The starting design is a 117-residue nanobody (VHH) against a Knr4/Smi1-like domain-containing protein. Everything described here, structures and binding effects alike, is a model prediction that experiments might not bear out.

Target sequence: MKKILKKISETAIKQGEFSFTPEQSEAKWLGNQPATLAEIEEAEARLGLTLPDDYKDFLLITNGFTTPNEHVDPSFSRINDVAFLKDVDPQLIEIWTENIELLDVAVKLARSIIVGGRDEEQYFLLIPPVIENADWEYWKFASWIPGEDPYEGLENYFINVLDFLKSA

Starting nanobody: QVQLQESGGGLVQAGGSLRLSCKASGISVKKVAMTWYRQAPGKERELVALIDMFGYIRTVDSVKGRFTISRDNVQNTVYLEMNNLKPEDTAVYYCNAKDPSTRLEYWGQGTQVTVSS

The predicted pose of the binder on its target:
């Protein structure tokens, strides 16, 4: 995880096609200070959920991350700003619910939390399983159809961010 | 071929209003995601507002309550109504259409909005 995030940061800053703060450019780092265990535990209590280990490992590396891809790949929020999609954007869920062909997606949207992209074109969503001990789903999500772009986990997502950045 | 033509930009005093228009040809605005972006000098291009084929509207927090996106399907045109303009709204405003089936994007040429204090 950390190695991929460092490669994304260094590659994006070297390319010079994005605006970064002087601090980001000097450090060659698009992340933040790590979240503390206390911050993660407080967020879990607030959400009423146990977050997946993959996402918690990411937070212990960096509390949020700036992705460099021109609003295509959402940036990740600080853990304190993570919220349920239903509380942030209920309109999106209503629209998907009203279309019978989209109901299976709408049900997942209704359970999801937003971990990135609140002021960007696409959200990044984590979707808790309904079956105990099943895997969480990791979606980049747009307001068009098909809106869902699933990833196996955060490392897979960030590998794709790096690959797209290198091919640009 | 798809073309997007922005209009309605200009110089305006702080607290003023402008309405931007994006007239589309070669694509139907009701079948795609239509988005307004802006780019201020020395900054990255940022999302302002979007409207999709279902009428879903998303507006970024910095302009929420001041800017309104709308669509006229008969005129094949998307609007951005900008009220209570501030100097920080100064930017080139771009219309964007994204076809989700092909992931192709189309951009207008941009229109300058300048808000003087």

Numbering runs sequentially along each chain and follows no antibody scheme. The nanobody meets the target with CDR2, CDR3 and a face of its framework. In CDR2, Phe54 and Tyr56 lie against a largely hydrophobic patch that includes the target's Leu92, Ile95 and Ile145, while Arg58 hydrogen-bonds to the backbone of the target's acidic loop, Gly117 to Glu121. In CDR3, Lys98 forms a salt bridge with target Glu121 and, with Pro100, rests on target Trp144. Framework residues add contacts to the acidic loop and to the target's Phe18, Ser19 and His71.

Each candidate mutates the nanobody and is compared with the reference, the best design up to that point.

R103V replaces a CDR3 arginine that has no consistent contact with the target. The binder with R103V is predicted to underperform the reference. It cannot be placed on the target with confidence, so there are no contacts to explain the result. Arg103 stays.

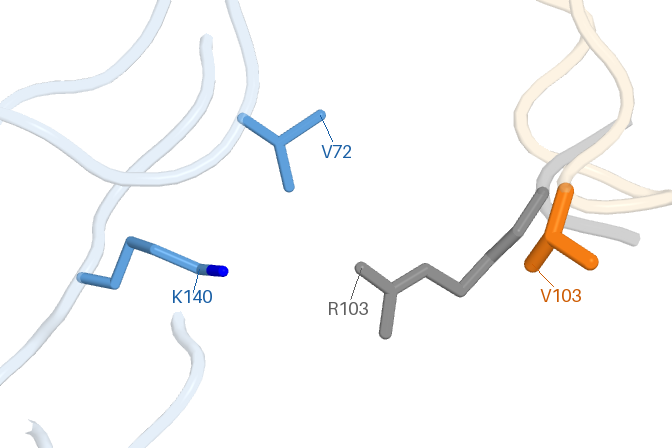
R103V near target Val72 and Lys140, with the old side chain in gray, the new one in orange and target residues in blue. Only one of the repeated predictions is pictured each time, with dashes for its possible hydrogen bonds; the text follows the consensus of the predictions, so the two can differ.

D52N changes a CDR2 aspartate that only grazes the target's Trp96 and Ser143. What D52N produces is tighter predicted binding. Asn52 hydrogen-bonds to the backbone of Ser143, and nearby Phe54 gains contact with target Asn99. The amide keeps aspartate's shape but can donate a hydrogen bond, and it probably also helps to remove a negative charge facing an acidic target. D52N enters the reference.

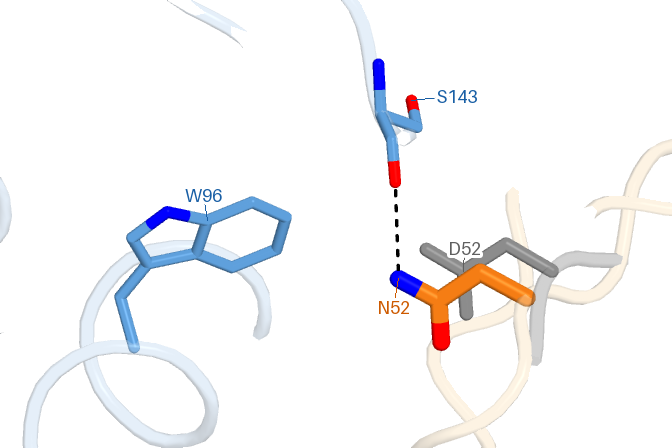
D52N with target Trp96 and Ser143.

F54L alters the CDR2 phenylalanine lying against the target's Ile95, Asn99 and Ile145. Evaluated for its predicted effect on binding, the mutation is strongly favorable. Leu54 keeps the same partners, while the binder's Asn52, Met53 and Pro100 gain contact with the target's Ser143, Ile145 and Trp144, respectively. Binder Trp107 loses target His71. The smaller aliphatic side chain seems to let the surrounding residues settle closer. F54L is carried forward.

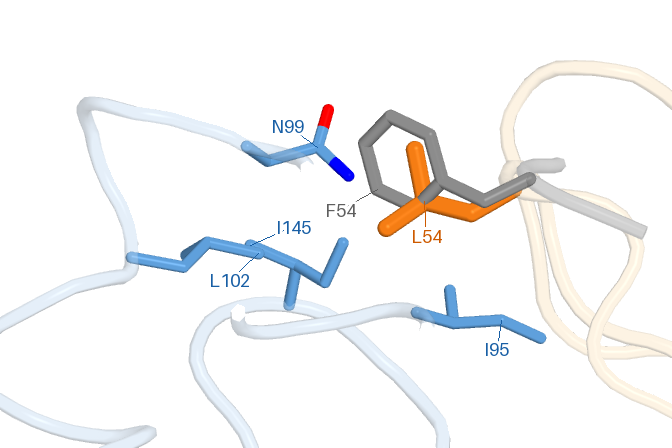
F54L with target Ile95, Asn99, Leu102 and Ile145.

L54R puts a positive charge in place of that leucine, which touches target Ile95, Asn99 and Ile145. Engineered into the reference, it greatly loosens modelled binding. The nanobody adopts a different pose, in which Arg54 forms a salt bridge with target Asp149, hydrogen-bonds to Tyr151 and the Pro150 backbone, and touches Asn160. The original hydrophobic site probably cannot accommodate a charge, and the new polar contacts do not compensate. Leu54 stays.

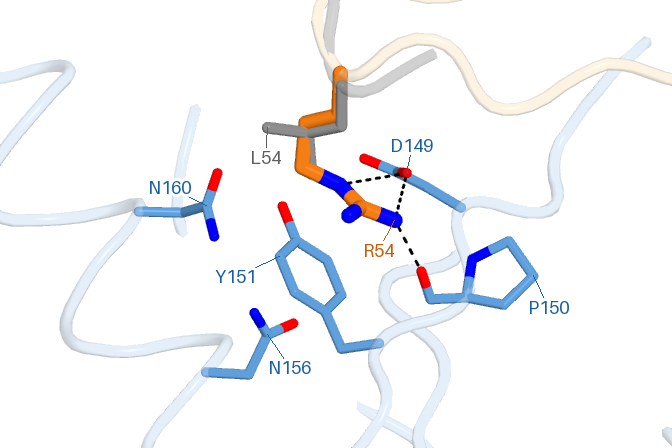
L54R, with the old binder laid onto the new pose, beside target Asp149, Pro150, Tyr151 and Asn160.

Y56F removes the hydroxyl from a CDR2 tyrosine that hydrogen-bonds to target Asp89 and nestles among Gln91, Leu92, Ile95 and Ser143. Should the binder carry Y56F, its affinity is expected to fall sharply. The ring keeps its neighbors, but the bond to Asp89 is gone, and among smaller shifts binder Lys98 loses packing against target Glu121. The likely cost is an aspartate left beside a nonpolar ring without its partner. Tyr56 stays.

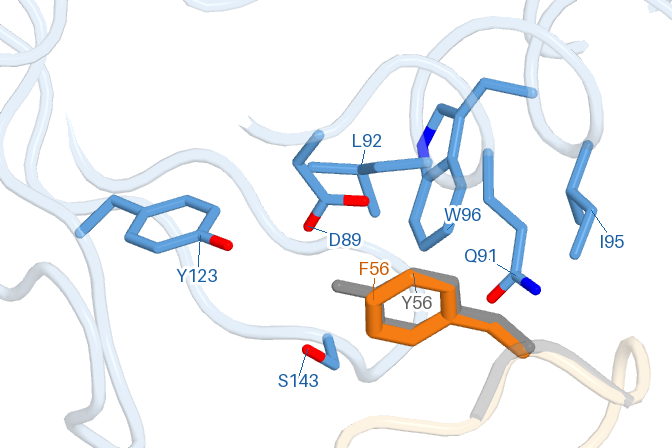
Y56F with target Asp89, Gln91, Leu92, Ile95 and Ser143.

L54W swaps the leucine against target Ile95, Asn99 and Ile145 for tryptophan. The binder with L54W is predicted to underperform the reference by a wide margin. Trp54 keeps both isoleucines and trades Asn99 for Leu102, but binder Asn52 and Met53 lose their packing against the target, and framework Glu44 loses some contact with target Ser19. The bulky indole may prop the loop away from the surface. The mutation is dropped.

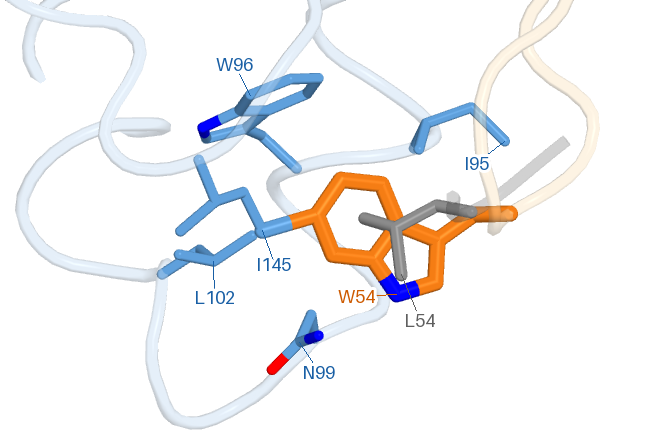
L54W with target Ile95, Asn99, Leu102 and Ile145.

I57F changes a CDR2 isoleucine that, in the current reference, only brushes target Gln91. What I57F produces is tighter computed binding. The backbone of Phe57 hydrogen-bonds to Gln91, and binder Arg58 bonds to the backbone of target Arg118. Both bonds were present in the starting design and neither uses the new ring, so any benefit is probably indirect, perhaps through the shape of the loop. I57F joins the reference.

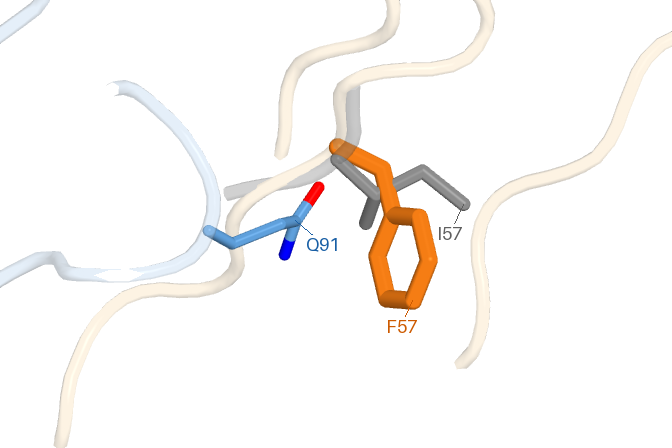
I57F with target Gln91.

Y56F is now made in this updated reference, where Tyr56 bonds to target Asp89 and touches Trp96 as well as its earlier neighbors. On predicted binding, the call is strongly unfavorable. Phe56 loses the Asp89 bond and the Trp96 contact, and binder Arg58 loses its bond to the backbone of target Glu121. A large loss in both backgrounds points to the hydroxyl itself, and Tyr56 is retained.

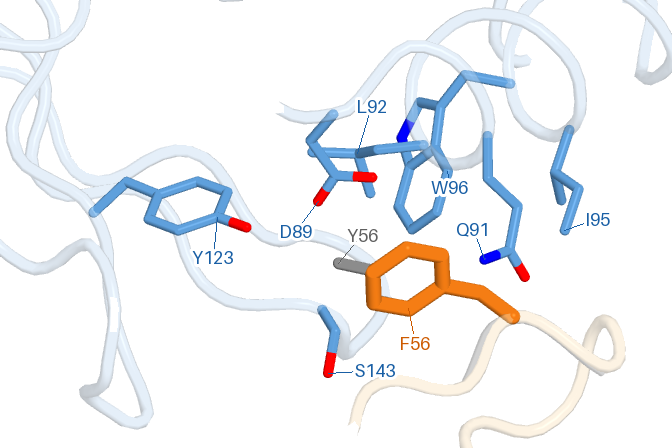
Y56F in the updated reference, with target Asp89, Gln91, Leu92, Ile95 and Trp96.

L54F restores the original phenylalanine where leucine now touches target Ile95 and Ile145. Introduced into the reference, it loosens predicted binding. Phe54 reaches the same isoleucines, but binder Tyr56 loses contact with target Trp96. Like the tryptophan result, this suggests that an aromatic ring is too bulky for the best fit here. Leu54 stays.

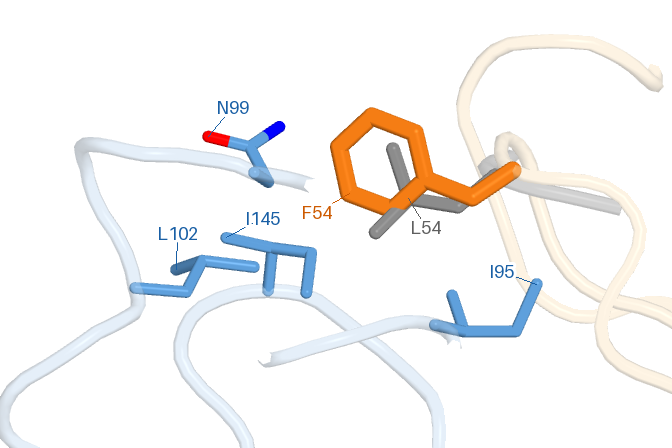
L54F with target Ile95, Asn99, Leu102 and Ile145.

G55F adds a large side chain to a CDR2 glycine that lightly touches target Gln91 and Ile95. Should the binder carry G55F, its predicted affinity holds about steady. Phe55 only skims Ile95, and binder Tyr56 again loses target Trp96. The ring apparently finds little surface to bury, so the reference keeps Gly55.

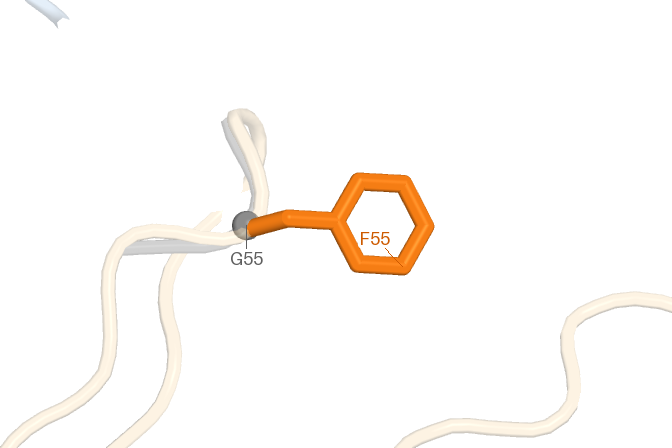
G55F, with no target residue close enough to be drawn.

N52S shortens the asparagine that rests against target Ser143 and hydrogen-bonds to its backbone. The binder with N52S is expected to underperform the reference. Ser52 preserves both interactions, while contact with target Trp96 passes from binder Tyr56 to Leu54. These changes do not clearly explain the loss, though asparagine may fill the space better. Asn52 stays.

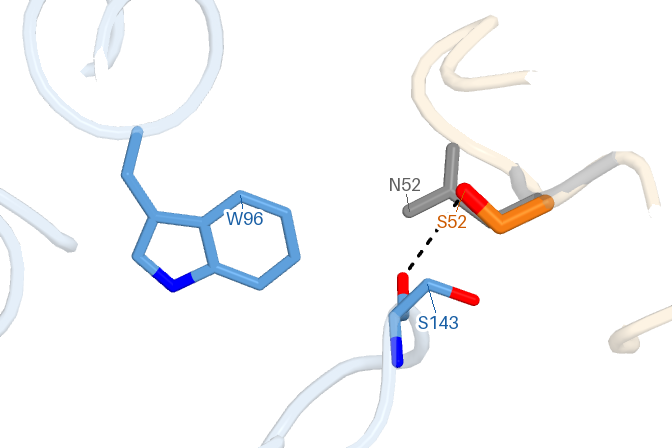
N52S with target Trp96 and Ser143.

R58T replaces the CDR2 arginine that hydrogen-bonds to the backbone of target Arg118, Glu120 and Glu121, and both bonds to and lies against Tyr123. What R58T produces is much weaker predicted binding. Thr58 makes no lasting contact, and binder Asn52 and Tyr56 lose packing against target Ser143 and Trp96, respectively. Threonine is presumably too short to reach the carbonyls that arginine gathers around its guanidinium group. The mutation is dropped.

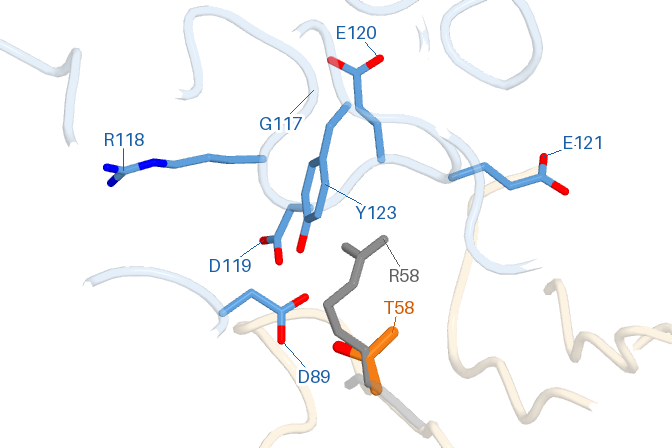
R58T with target Arg118, Glu120, Glu121 and Tyr123.

R58L tries a hydrophobic side chain in place of the same arginine, with its bonds to the acidic loop and target Tyr123. Its computed effect on binding is unfavorable. Leu58 makes only glancing contact with Tyr123, and binder Asn52 and Tyr56 lose the same packing as with threonine. Binder Leu47 and Pro100 gain contact with target Glu121 and Ile145, respectively, which may soften the loss, but leucine cannot supply the hydrogen bonds. Arg58 stays.

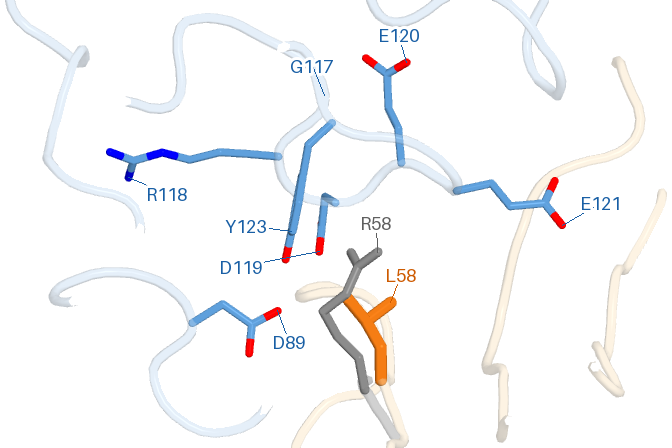
R58L with target Arg118, Glu120, Glu121 and Tyr123.

P100Q changes a CDR3 proline that, in this reference, just reaches target Trp144 and Ile145. Built into the reference, it roughly preserves modelled binding. Gln100 lies against Trp144, and the rest of the interface is unchanged. Either residue seems adequate here, and Pro100 is kept.

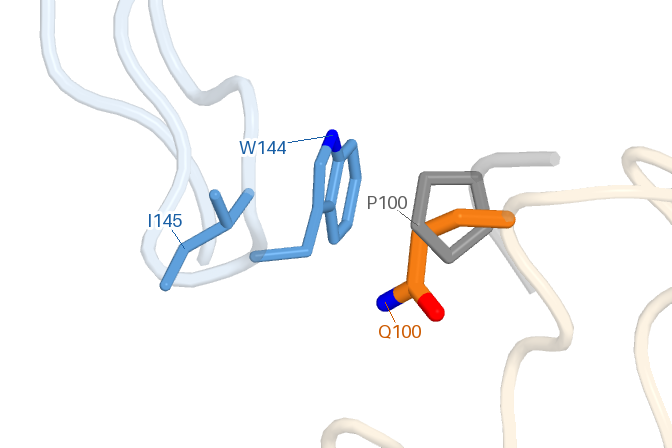
P100Q with target Trp144 and Ile145.

N96R replaces an asparagine at the base of CDR3 that makes no regular contact with the target. Should the binder carry N96R, its affinity is predicted to rise. Arg96 takes over the salt bridge to target Glu121 from binder Lys98, and binder Thr35 gains a hydrogen bond to the same glutamate. Arginine's reach and charge probably give that carboxylate a better set of partners. N96R becomes part of the reference.

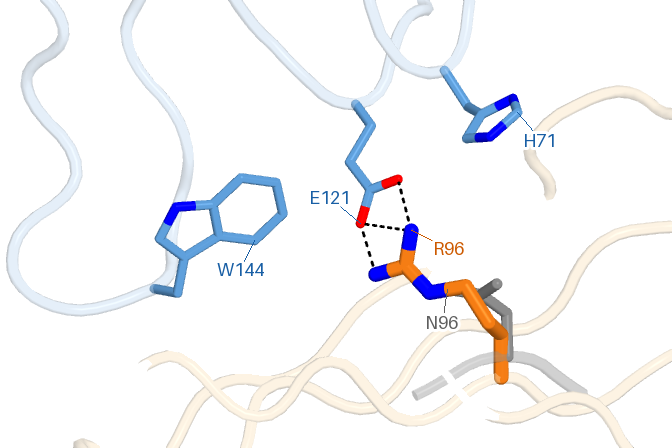
N96R with target His71, Glu121 and Trp144.

F57T puts a small polar residue in place of the phenylalanine whose backbone bonds to target Gln91. The binder with F57T roughly matches the reference in predicted binding. Thr57 retains only faint contact with Gln91, so neither the ring nor that bond appears essential. Phe57 is kept.

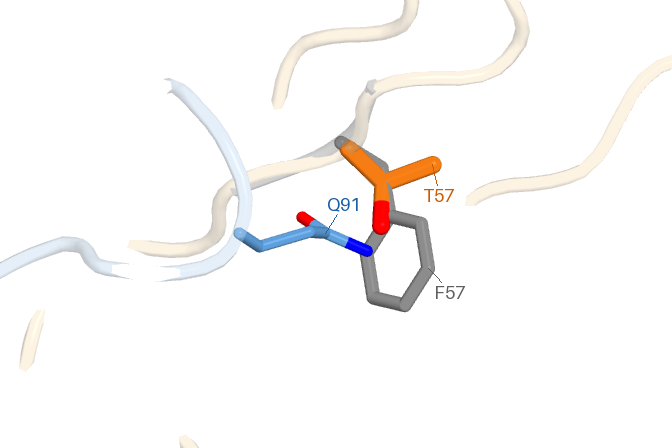
F57T with target Gln91.

R96H replaces the arginine that forms the salt bridge with target Glu121. What R96H produces is weaker computed binding. His96 hardly reaches the glutamate, which also loses its hydrogen bond from binder Thr35 and its contact with binder Leu50. Shorter and mostly uncharged, histidine seems unable to hold this cluster together. Arg96 stays.

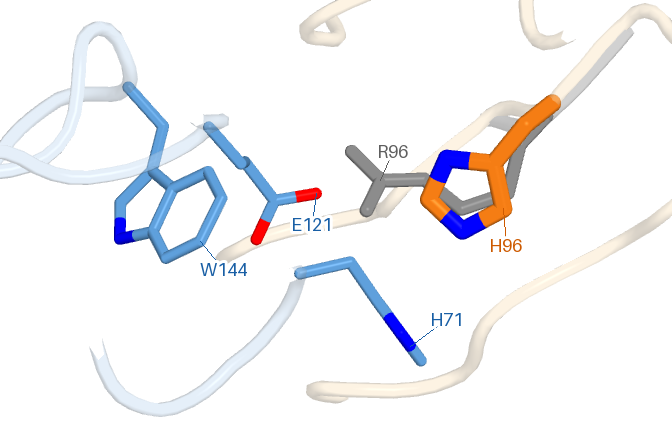
R96H with target His71, Glu121 and Trp144.

F57N substitutes an amide for the phenylalanine whose backbone bonds to target Gln91. On predicted binding, the call is neutral. Asn57 has no persistent target contact, reinforcing the view that this position tolerates quite different side chains. The contacts leave phenylalanine's earlier advantage over isoleucine unexplained. The reference is unchanged.

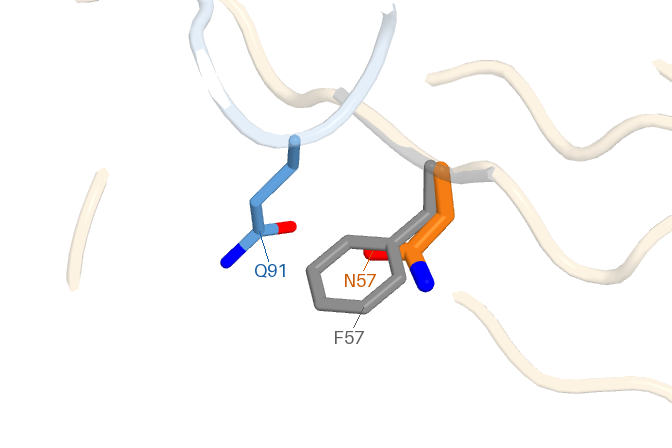
F57N with target Gln91.

The best design overall is D52N/F54L/I57F/N96R, which has a confidently modelled interface and is predicted to bind far better than the starting nanobody.

Final nanobody: QVQLQESGGGLVQAGGSLRLSCKASGISVKKVAMTWYRQAPGKERELVALINMLGYFRTVDSVKGRFTISRDNVQNTVYLEMNNLKPEDTAVYYCRAKDPSTRLEYWGQGTQVTVSS

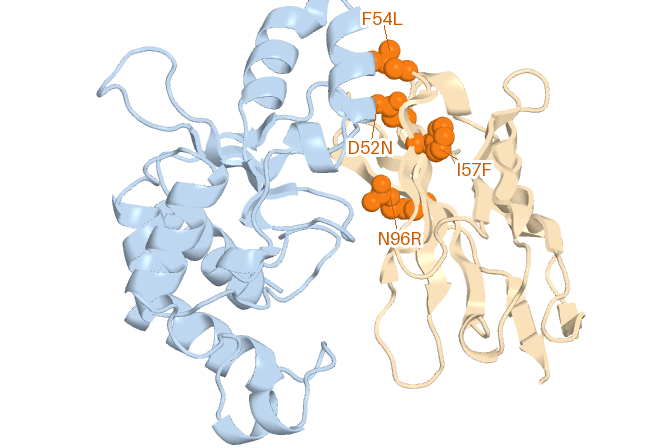
The final complex, with the target in pale blue, the binder in pale orange and the side chains that differ from the start as orange spheres.

Against this target, the predictions favor a closely fitted CDR2 backed by arginines facing the acidic loop. Binder position 54 does best with a medium-sized aliphatic residue, leucine, against target Ile95 and Ile145. Position 56 needs tyrosine, with its ring against target Leu92 and Ile95 and its hydroxyl on Asp89. Position 52 prefers asparagine to aspartate or serine beside target Ser143. Arginine is favored at 58, for the loop's backbone and target Tyr123, and at 96, for a salt bridge to target Glu121. The framework contacts, including those of binder Tyr37 and Glu44, persist in the final design but were not tested by mutation.

Binder positions 55, 57 and 100 look more permissive, although extra bulk at 55 brings no predicted gain. The changes to avoid are an aromatic or arginine at 54, loss of the Tyr56 hydroxyl, and shorter, uncharged side chains at 58 or 96. Arg103 also appears worth keeping, since replacing it with valine lowers predicted binding despite its lack of a consistent target contact.